Replacements in a minibinder against an Smr/MutS family protein

Target, an Smr/MutS family protein from Oscillospiraceae (possibly one domain of it): MRFKREGPVAVVDLHGVYEREARMLLEGWLNQAPEEVQELRVIHGYQRGTVLRDMVREEFAHPRVAVVLPSLNPGETRLLLRNPGKEKRTGPQTHGKKRGR

Starting binder: SLRQLRRLREYLREQIAELREQIERASADGIEEVERNLDRAEGTGEEALDEIEEAAGDDENLRRRIASVREEYEEAIARLYAKLEERRRRLQ

Co-folded model of the target and the binder:
Amino acid sequence: MRFKREGPVAVVDLHGVYEREARMLLEGWLNQAPEEVQELRVIHGYQRGTVLRDMVREEFAHPRVAVVLPSLNPGETRLLLRNPGKEKRTGPQTHGKKRGR
Amino acid sequence: SLRQLRRLREYLREQIAELREQIERASADGIEEVERNLDRAEGTGEEALDEIEEAAGDDENLRRRIASVREEYEEAIARLYAKLEERRRRLQ
């Protein structure tokens, strides 16, 4: 199973997944993620290109995501989650990165 | 929220520890990349703290806690820059 959970932390391995499918998997899981989950660690790789990394770190937005934390490990990004039903104000900042940030 | 802040503090401490290790083992050829990593980590940490601080709004207790975490982080970053400079001088 791609998503594994241990208490308040979940991990997903998107290595080898096409960008469009990876985006859909993230959105679907986050839509249904339990309130108790406080962090999602995304393994996306970096060796065969940066498309997934750039999507997760710079393009992806979701109401449950409060903060995007790039790891020094270039193949991983950590997402801090807010409770379901809380406002989604910080997503627009990530999503609002147009040209000329 | 306080739970998000605790997780962010843990992340920041992990970044500091990893950067400290990178500085200690840096070679003359690798030290510029270590400096870039330190610059990036500083920026990432400040942006994350800014985001949590904005989300806190007028919650004075939470804002005070965020300021404490930021101070700890900024002090640790300053120590890393000092350590990096010392390392760079030894490698000249």
């Amino acid at each position: 199973m791609r998503f594994k959970r241990e208490g308040p932390v979940a991990v997903v391995d998107l290595h080898g997944v096409y960008e469009r499918e990876a985006r859909m998997l993230l959105e679907g899981w986050l839509n249904q993620a339990p309130e108790e989950v406080q962090e999602l660690r995304v393994i996306h790789g970096y060796q065969r290109g940066t498309v997934l990394r750039d999507m997760v770190r710079e393009e992806f937005a979701h109401p449950r995501v409060a903060v995007v934390l790039p790891s020094l490990n270039p193949g991983e990004t950590r997402l801090l989650l807010r409770n379901p039903g809380k406002e989604k104000r910080t997503g627009p900042q990530t999503h609002g990165k147009k040209r000329g940030r | 929220s306080l739970r998000q802040l605790r997780r962010l503090r843990e992340y920041l401490r992990e970044q500091i520890a990893e950067l400290r290790e990178q500085i200690e083992r840096a070679s003359a050829d690798g030290i510029e990349e270590v400096e870039r990593n330190l610059d990036r980590a500083e920026g990432t940490g400040e942006e994350a703290l800014d985001e949590i601080e904005e989300a806190a709004g007028d919650d004075e207790n939470l804002r005070r806690r965020i300021a404490s975490v930021r101070e700890e982080y900024e002090e640790a970053i300053a120590r890393l820059y000092a350590k990096l400079e010392e390392r760079r001088r030894r490698l000249q």

All structures and outcomes below were computed with a structural model, and remain plausible predictions untested by experiment.

Step 1. R3N and R40F together were predicted to boost binding, and became the baseline. In binder helix 1, N3 gave up arginine's hydrogen bond to target N83 and only grazed target Q38, while binder L8 left target L69. In helix 2, F40 settled against target P70, where arginine had held no steady contact. Aromatic rings suit proline, so this gain probably outweighed the losses, though neither replacement was tried alone.

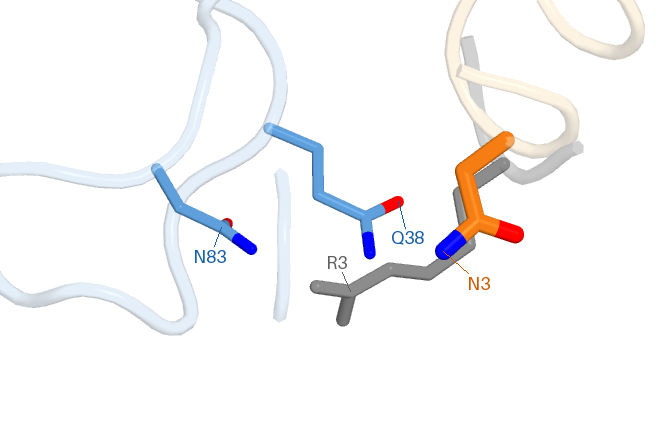
R3N beside target Q38 and N83, with the old side chain gray, the new one orange and target residues blue. Here and below, any dashes link polar atoms that lie close in one sampled model; only those that persist from model to model count as bonds in the text.

Step 2. With Y11V and E18F in helix 1, predicted affinity was far lower. Binder Y11 had lain against target L69, P70 and R78 and hydrogen-bonded to the P70 backbone, while binder E18 met target L72. The variant could not be placed reliably and was dropped. Valine may have been too small for the tyrosine's site, but F18 could also have been responsible.

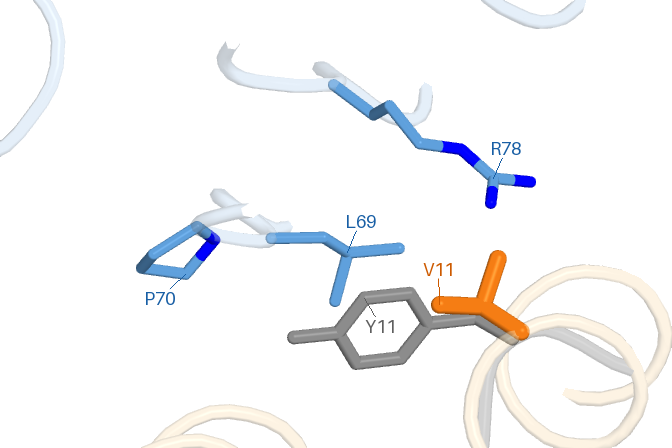
Y11V laid onto the earlier design's pose, with target L69, P70 and R78.

Step 3. N3Q and T44W were predicted to diminish binding, and the baseline stood. Binder Q3 gained a hydrogen bond to target Q38, W44 in helix 2 kept threonine's contact with target P70, and binder L8 regained target L69. These contacts did not explain the decline, although tryptophan may have crowded a proline already covered by binder F40.

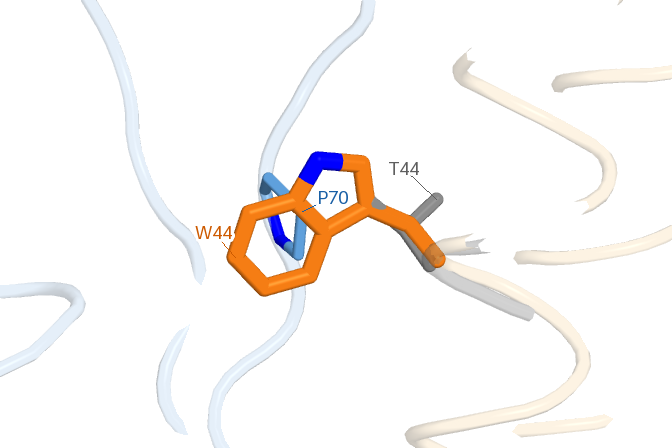
T44W beside target P70.

Step 4. E14W and E18R gave a much lower predicted affinity and were discarded. Binder E14 had formed a salt bridge with target R78, and binder E18 had leaned on target L72. The binder now sat differently, with its W14 against target R82 and N83 and its R18 brushing target Q38. Removing two acids and adding a positive charge near target R78 plausibly disfavored the original arrangement.

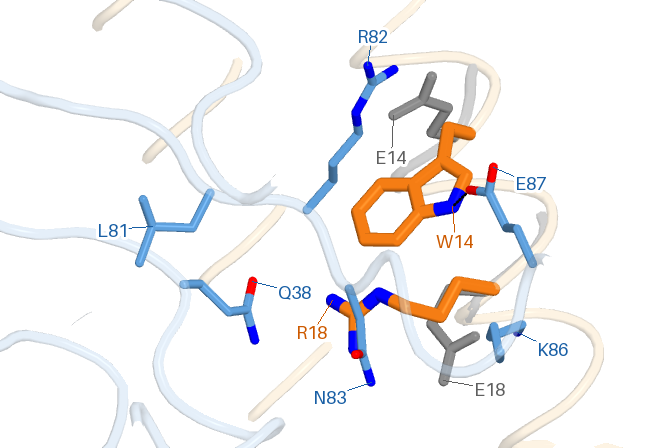
E14W and E18R with target Q38, R82, N83 and nearby residues, the old binder laid onto the new pose.

Step 5. Predicted affinity was lower after R7Q and A55R, so neither was kept. Binder R7 had touched target P8, Q38 and L80, with a hydrogen bond to Q38 and a salt bridge to target E39. Neutral Q7 reached only L80 and the Q38 backbone. In helix 2, R55 newly touched target A66 and bonded to its backbone, but lay near target R82. The lost charge pair and the added repulsion could both have contributed.

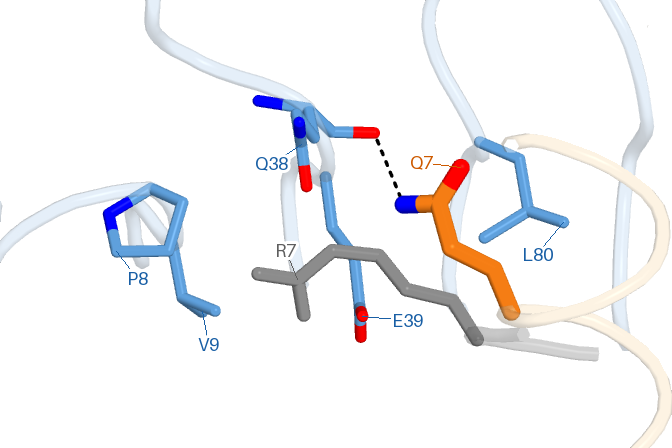
R7Q among target P8, V9, Q38, E39 and L80.

Step 6. The pair E14K and A48S was predicted to diminish binding sharply, and was set aside with no dependable placement on the target. Lysine reversed the charge that had paired with target R78, while serine put a hydroxyl where A48 of helix 2 had skimmed the nonpolar target residues V67 and L69. Either mismatch might have accounted for the result.

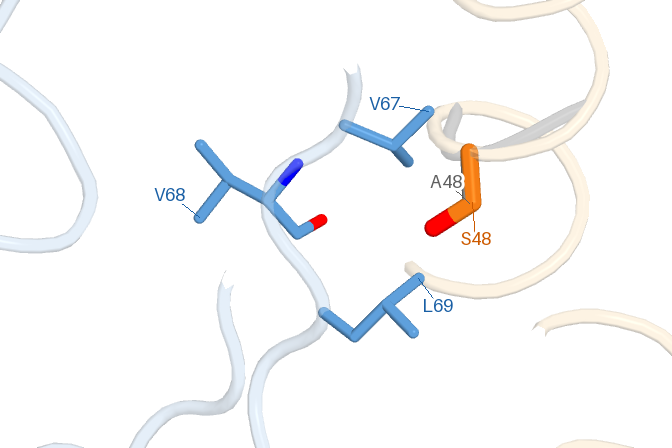
A48S laid onto the earlier design's pose, with target V67, V68 and L69.

Step 7. E51V alone gave a higher predicted affinity and entered the baseline. This helix 2 position traded a hydrogen bond to the backbone of target V68 for faint contact with target A66 and V67, and binder L8 returned to target L69. A compact nonpolar side chain perhaps suited this strand better than a carboxylate, which is costly to strip of water.

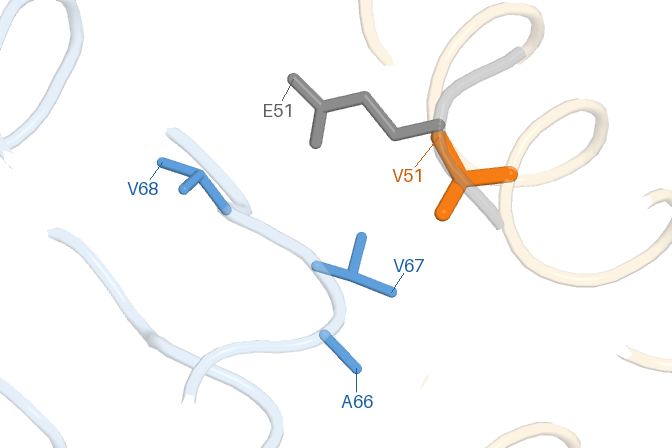
E51V alongside target A66, V67 and V68.

Step 8. N3Y with Q15I left predicted affinity far lower, and the baseline was retained. Both helix 1 positions kept their partners, target Q38 and L72 respectively, but binder R7 lost its contact with target P8 and its hydrogen bond to Q38. The bulky tyrosine may have displaced R7, or the branched isoleucine may have fitted poorly. The size of the drop was not evident from the contacts.

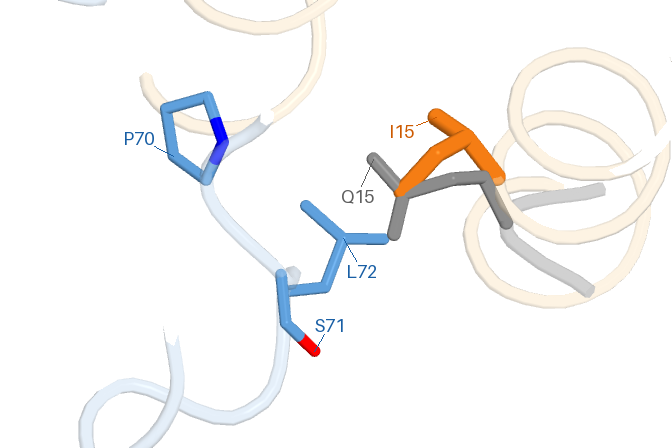
Q15I near target P70, S71 and L72.

Step 9. L2V and Q4V, at the start of helix 1, were predicted to boost binding and were carried forward. Binder position 2 had no lasting target contact in either form. V4 exchanged glutamine's hydrogen bond to the backbone of target L81 for nonpolar contact with target A66 and L80, the likeliest source of the gain. Binder R6 also gained a hydrogen bond to target Q38, and binder Y11 stopped resting on target P70.

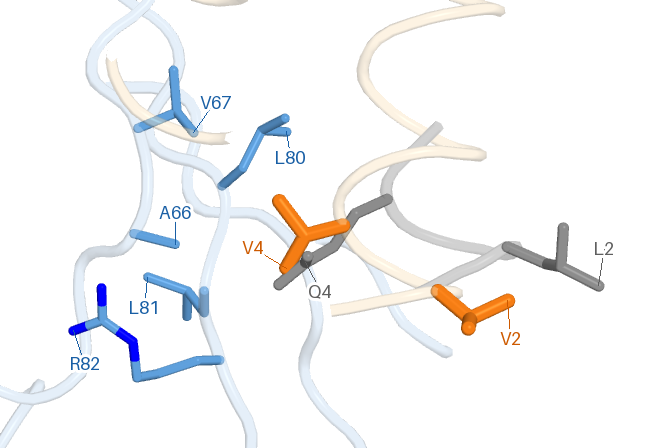
Q4V and L2V with target A66, V67, L80, L81 and R82.

Step 10. For L19F and V51M, predicted affinity was much lower, and both were rejected. Binder L19 had sat against target L72, but F19 did not, and binder N37 lost that leucine too. M51 only grazed target A66 and T94, much as valine had grazed A66. Disrupted packing around target L72 therefore seemed the more likely cause.

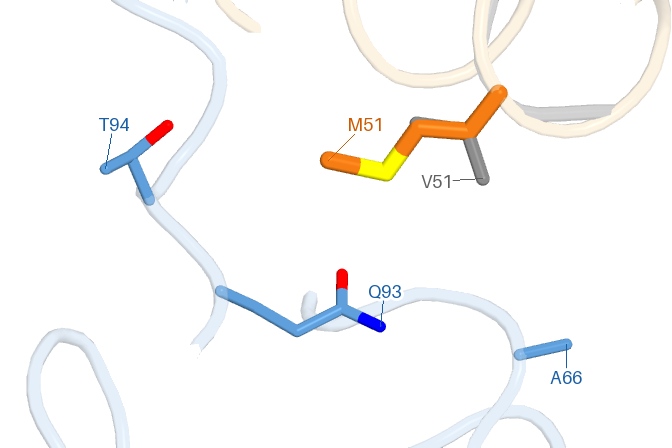
V51M with target A66, Q93 and T94, the old binder laid onto the new pose.

Step 11. R7F and L8P were predicted to diminish binding greatly and were not adopted. Binder F7 spread over target P8, V9, Q38, E39 and L80, but without arginine's salt bridge or hydrogen bond. Binder position 8 moved from target L69 to L80, and binder V4 and R6 lost their contacts, although binder F40 gained target L72. Proline lacks the backbone NH that a helix relies on, and may have distorted the start of helix 1.

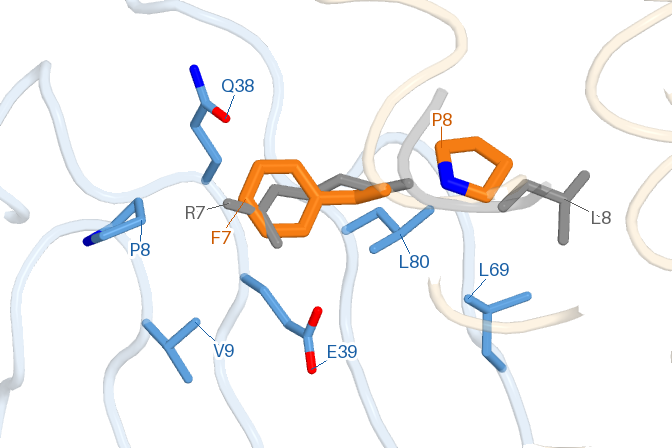
R7F and L8P with target P8, V9, Q38, E39, L69 and L80.

Step 12. R6D and Q15L left predicted affinity about the same, so the baseline stayed. Binder D6 lost the hydrogen bond to target Q38, and binder L15 lay against target L72 as glutamine had. Unless the effects cancelled, that bond mattered little and position 15 could accept leucine.

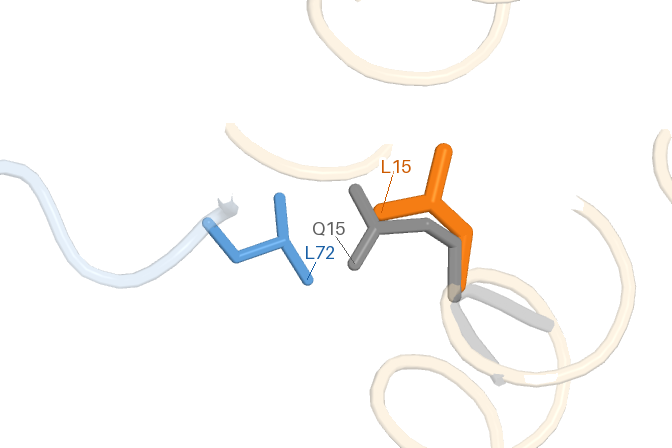
Q15L beside target L72, the old binder laid onto the new pose.

Step 13. The single replacement L8N made predicted affinity far lower and was discarded. Binder L8 had rested on target L69, and with asparagine no trustworthy binding arrangement emerged. The two side chains are similar in size, which suggested that this spot on the target's strands needed a nonpolar partner.

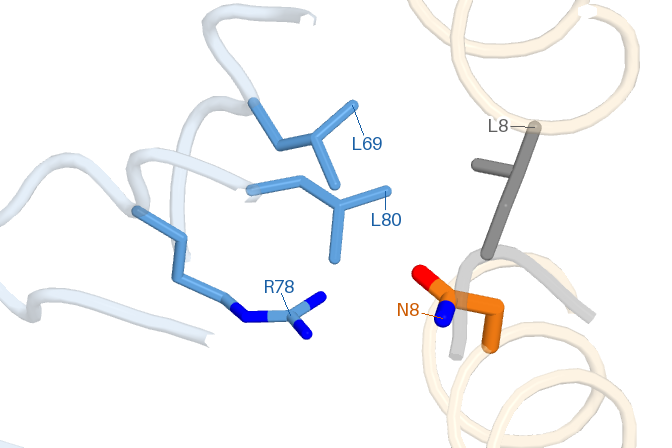
L8N with target L69, R78 and L80.

Step 14. E18L and F40S were predicted to diminish binding, leaving the baseline unchanged. Binder L18 preserved the contact with target L72, whereas the small, polar S40 no longer reached target P70. Uncovering the proline was the simplest explanation.

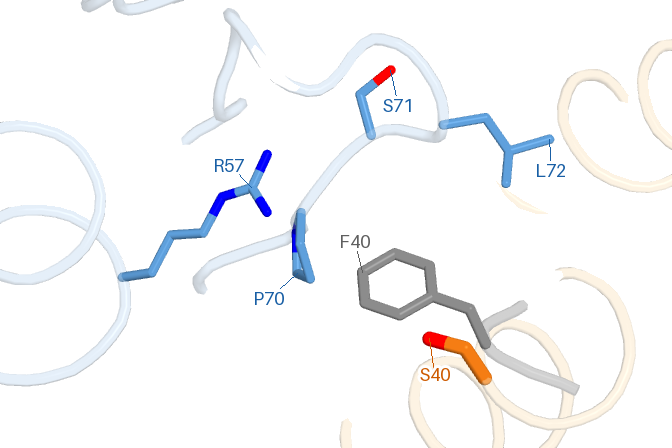
F40S near target R57, P70, S71 and L72.

Step 15. Q15M plus F40Y gave a lower predicted affinity and went no further. Binder M15 still met target L72 and binder Y40 still met target P70, but binder N37 lost L72. The longer methionine or the added hydroxyl may have disturbed the fit around this target loop.

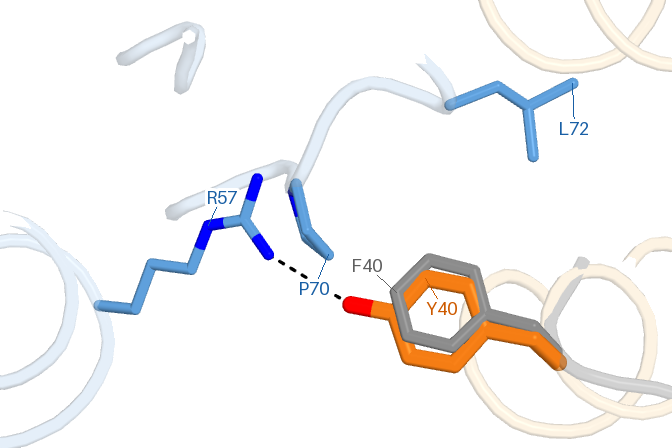
F40Y with target R57, P70 and L72, the old binder laid onto the new pose.

Step 16. After R6F and Q22Y in helix 1, predicted affinity was essentially unchanged, and neither was kept. Binder F6 gave up the hydrogen bond to target Q38, and binder Y22 skimmed target L72 as glutamine had. Binder N37 again lost L72, so that loss alone was unlikely to explain steps 10 and 15.

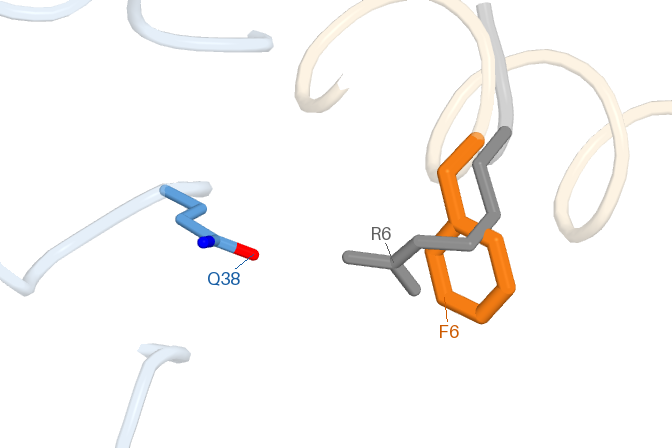
R6F near target Q38.

Step 17. N3R and Y11I were predicted to boost binding and joined the baseline. The restored binder R3 lay along target Q38 and hydrogen-bonded to target N83 and the backbones of target E35 and L81, despite the nearby positive charge of target R64. Binder I11 lost tyrosine's bond to the target P70 backbone but kept target L69 and R78 and added target L80, which binder L8 now also reached. Binder R6 and R7 lost their bonds to Q38, and R7 left target P8 and came near target R78. Arginine's reach and isoleucine's nonpolar fit may both have offset these costs.

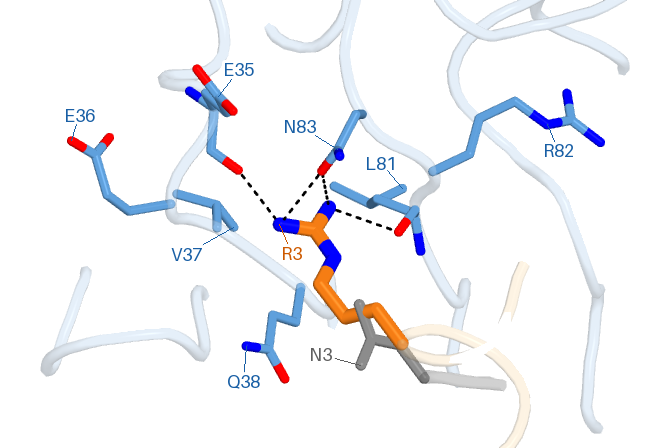
N3R among target E35, Q38, L81, N83 and their neighbors.

The design from step 17 was the best overall, with a predicted affinity far higher than the start and a confidently modelled interface. It carried L2V, Q4V, Y11I, R40F and E51V, with position 3 back at its original arginine.

Final binder: SVRVLRRLREILREQIAELREQIERASADGIEEVERNLDFAEGTGEEALDVIEEAAGDDENLRRRIASVREEYEEAIARLYAKLEERRRRLQ

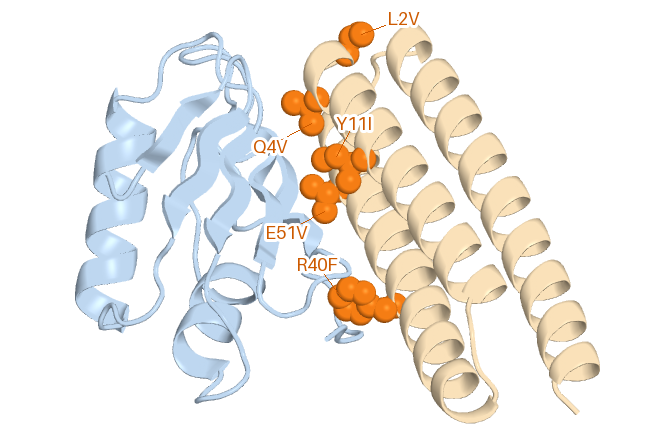
The final complex, with the target pale blue, the binder pale orange and side chains that differ from the start as orange spheres.

The predictions favored a nonpolar face on binder helix 1, made of V4, L8 and I11, against target A66, L69 and L80. Charged binder residues flanked it: R3 bonded to target N83 and nearby backbone, R7 paired with target E39, and E14 paired with target R78. Binder Q15, E18 and L19 surrounded target L72. On helix 2, the favored design set F40 and T44 against target P70, I52 against target V67, and E47 and a compact V51 by target T94. Binder positions 2, 6 and 22 appeared tolerant.

The predictions argued against asparagine or proline at binder position 8, against giving up either salt bridge, and against serine or tyrosine at 40. Variants with bulkier residues at 19, 44 or 51, or with valine at 11, also fared worse. Only E51V and L8N were tried alone, so the other preferences were inferred from paired replacements and contacts. Overall, well-fitted nonpolar side chains bordered by matched charges seemed to matter more than any single hydrogen bond.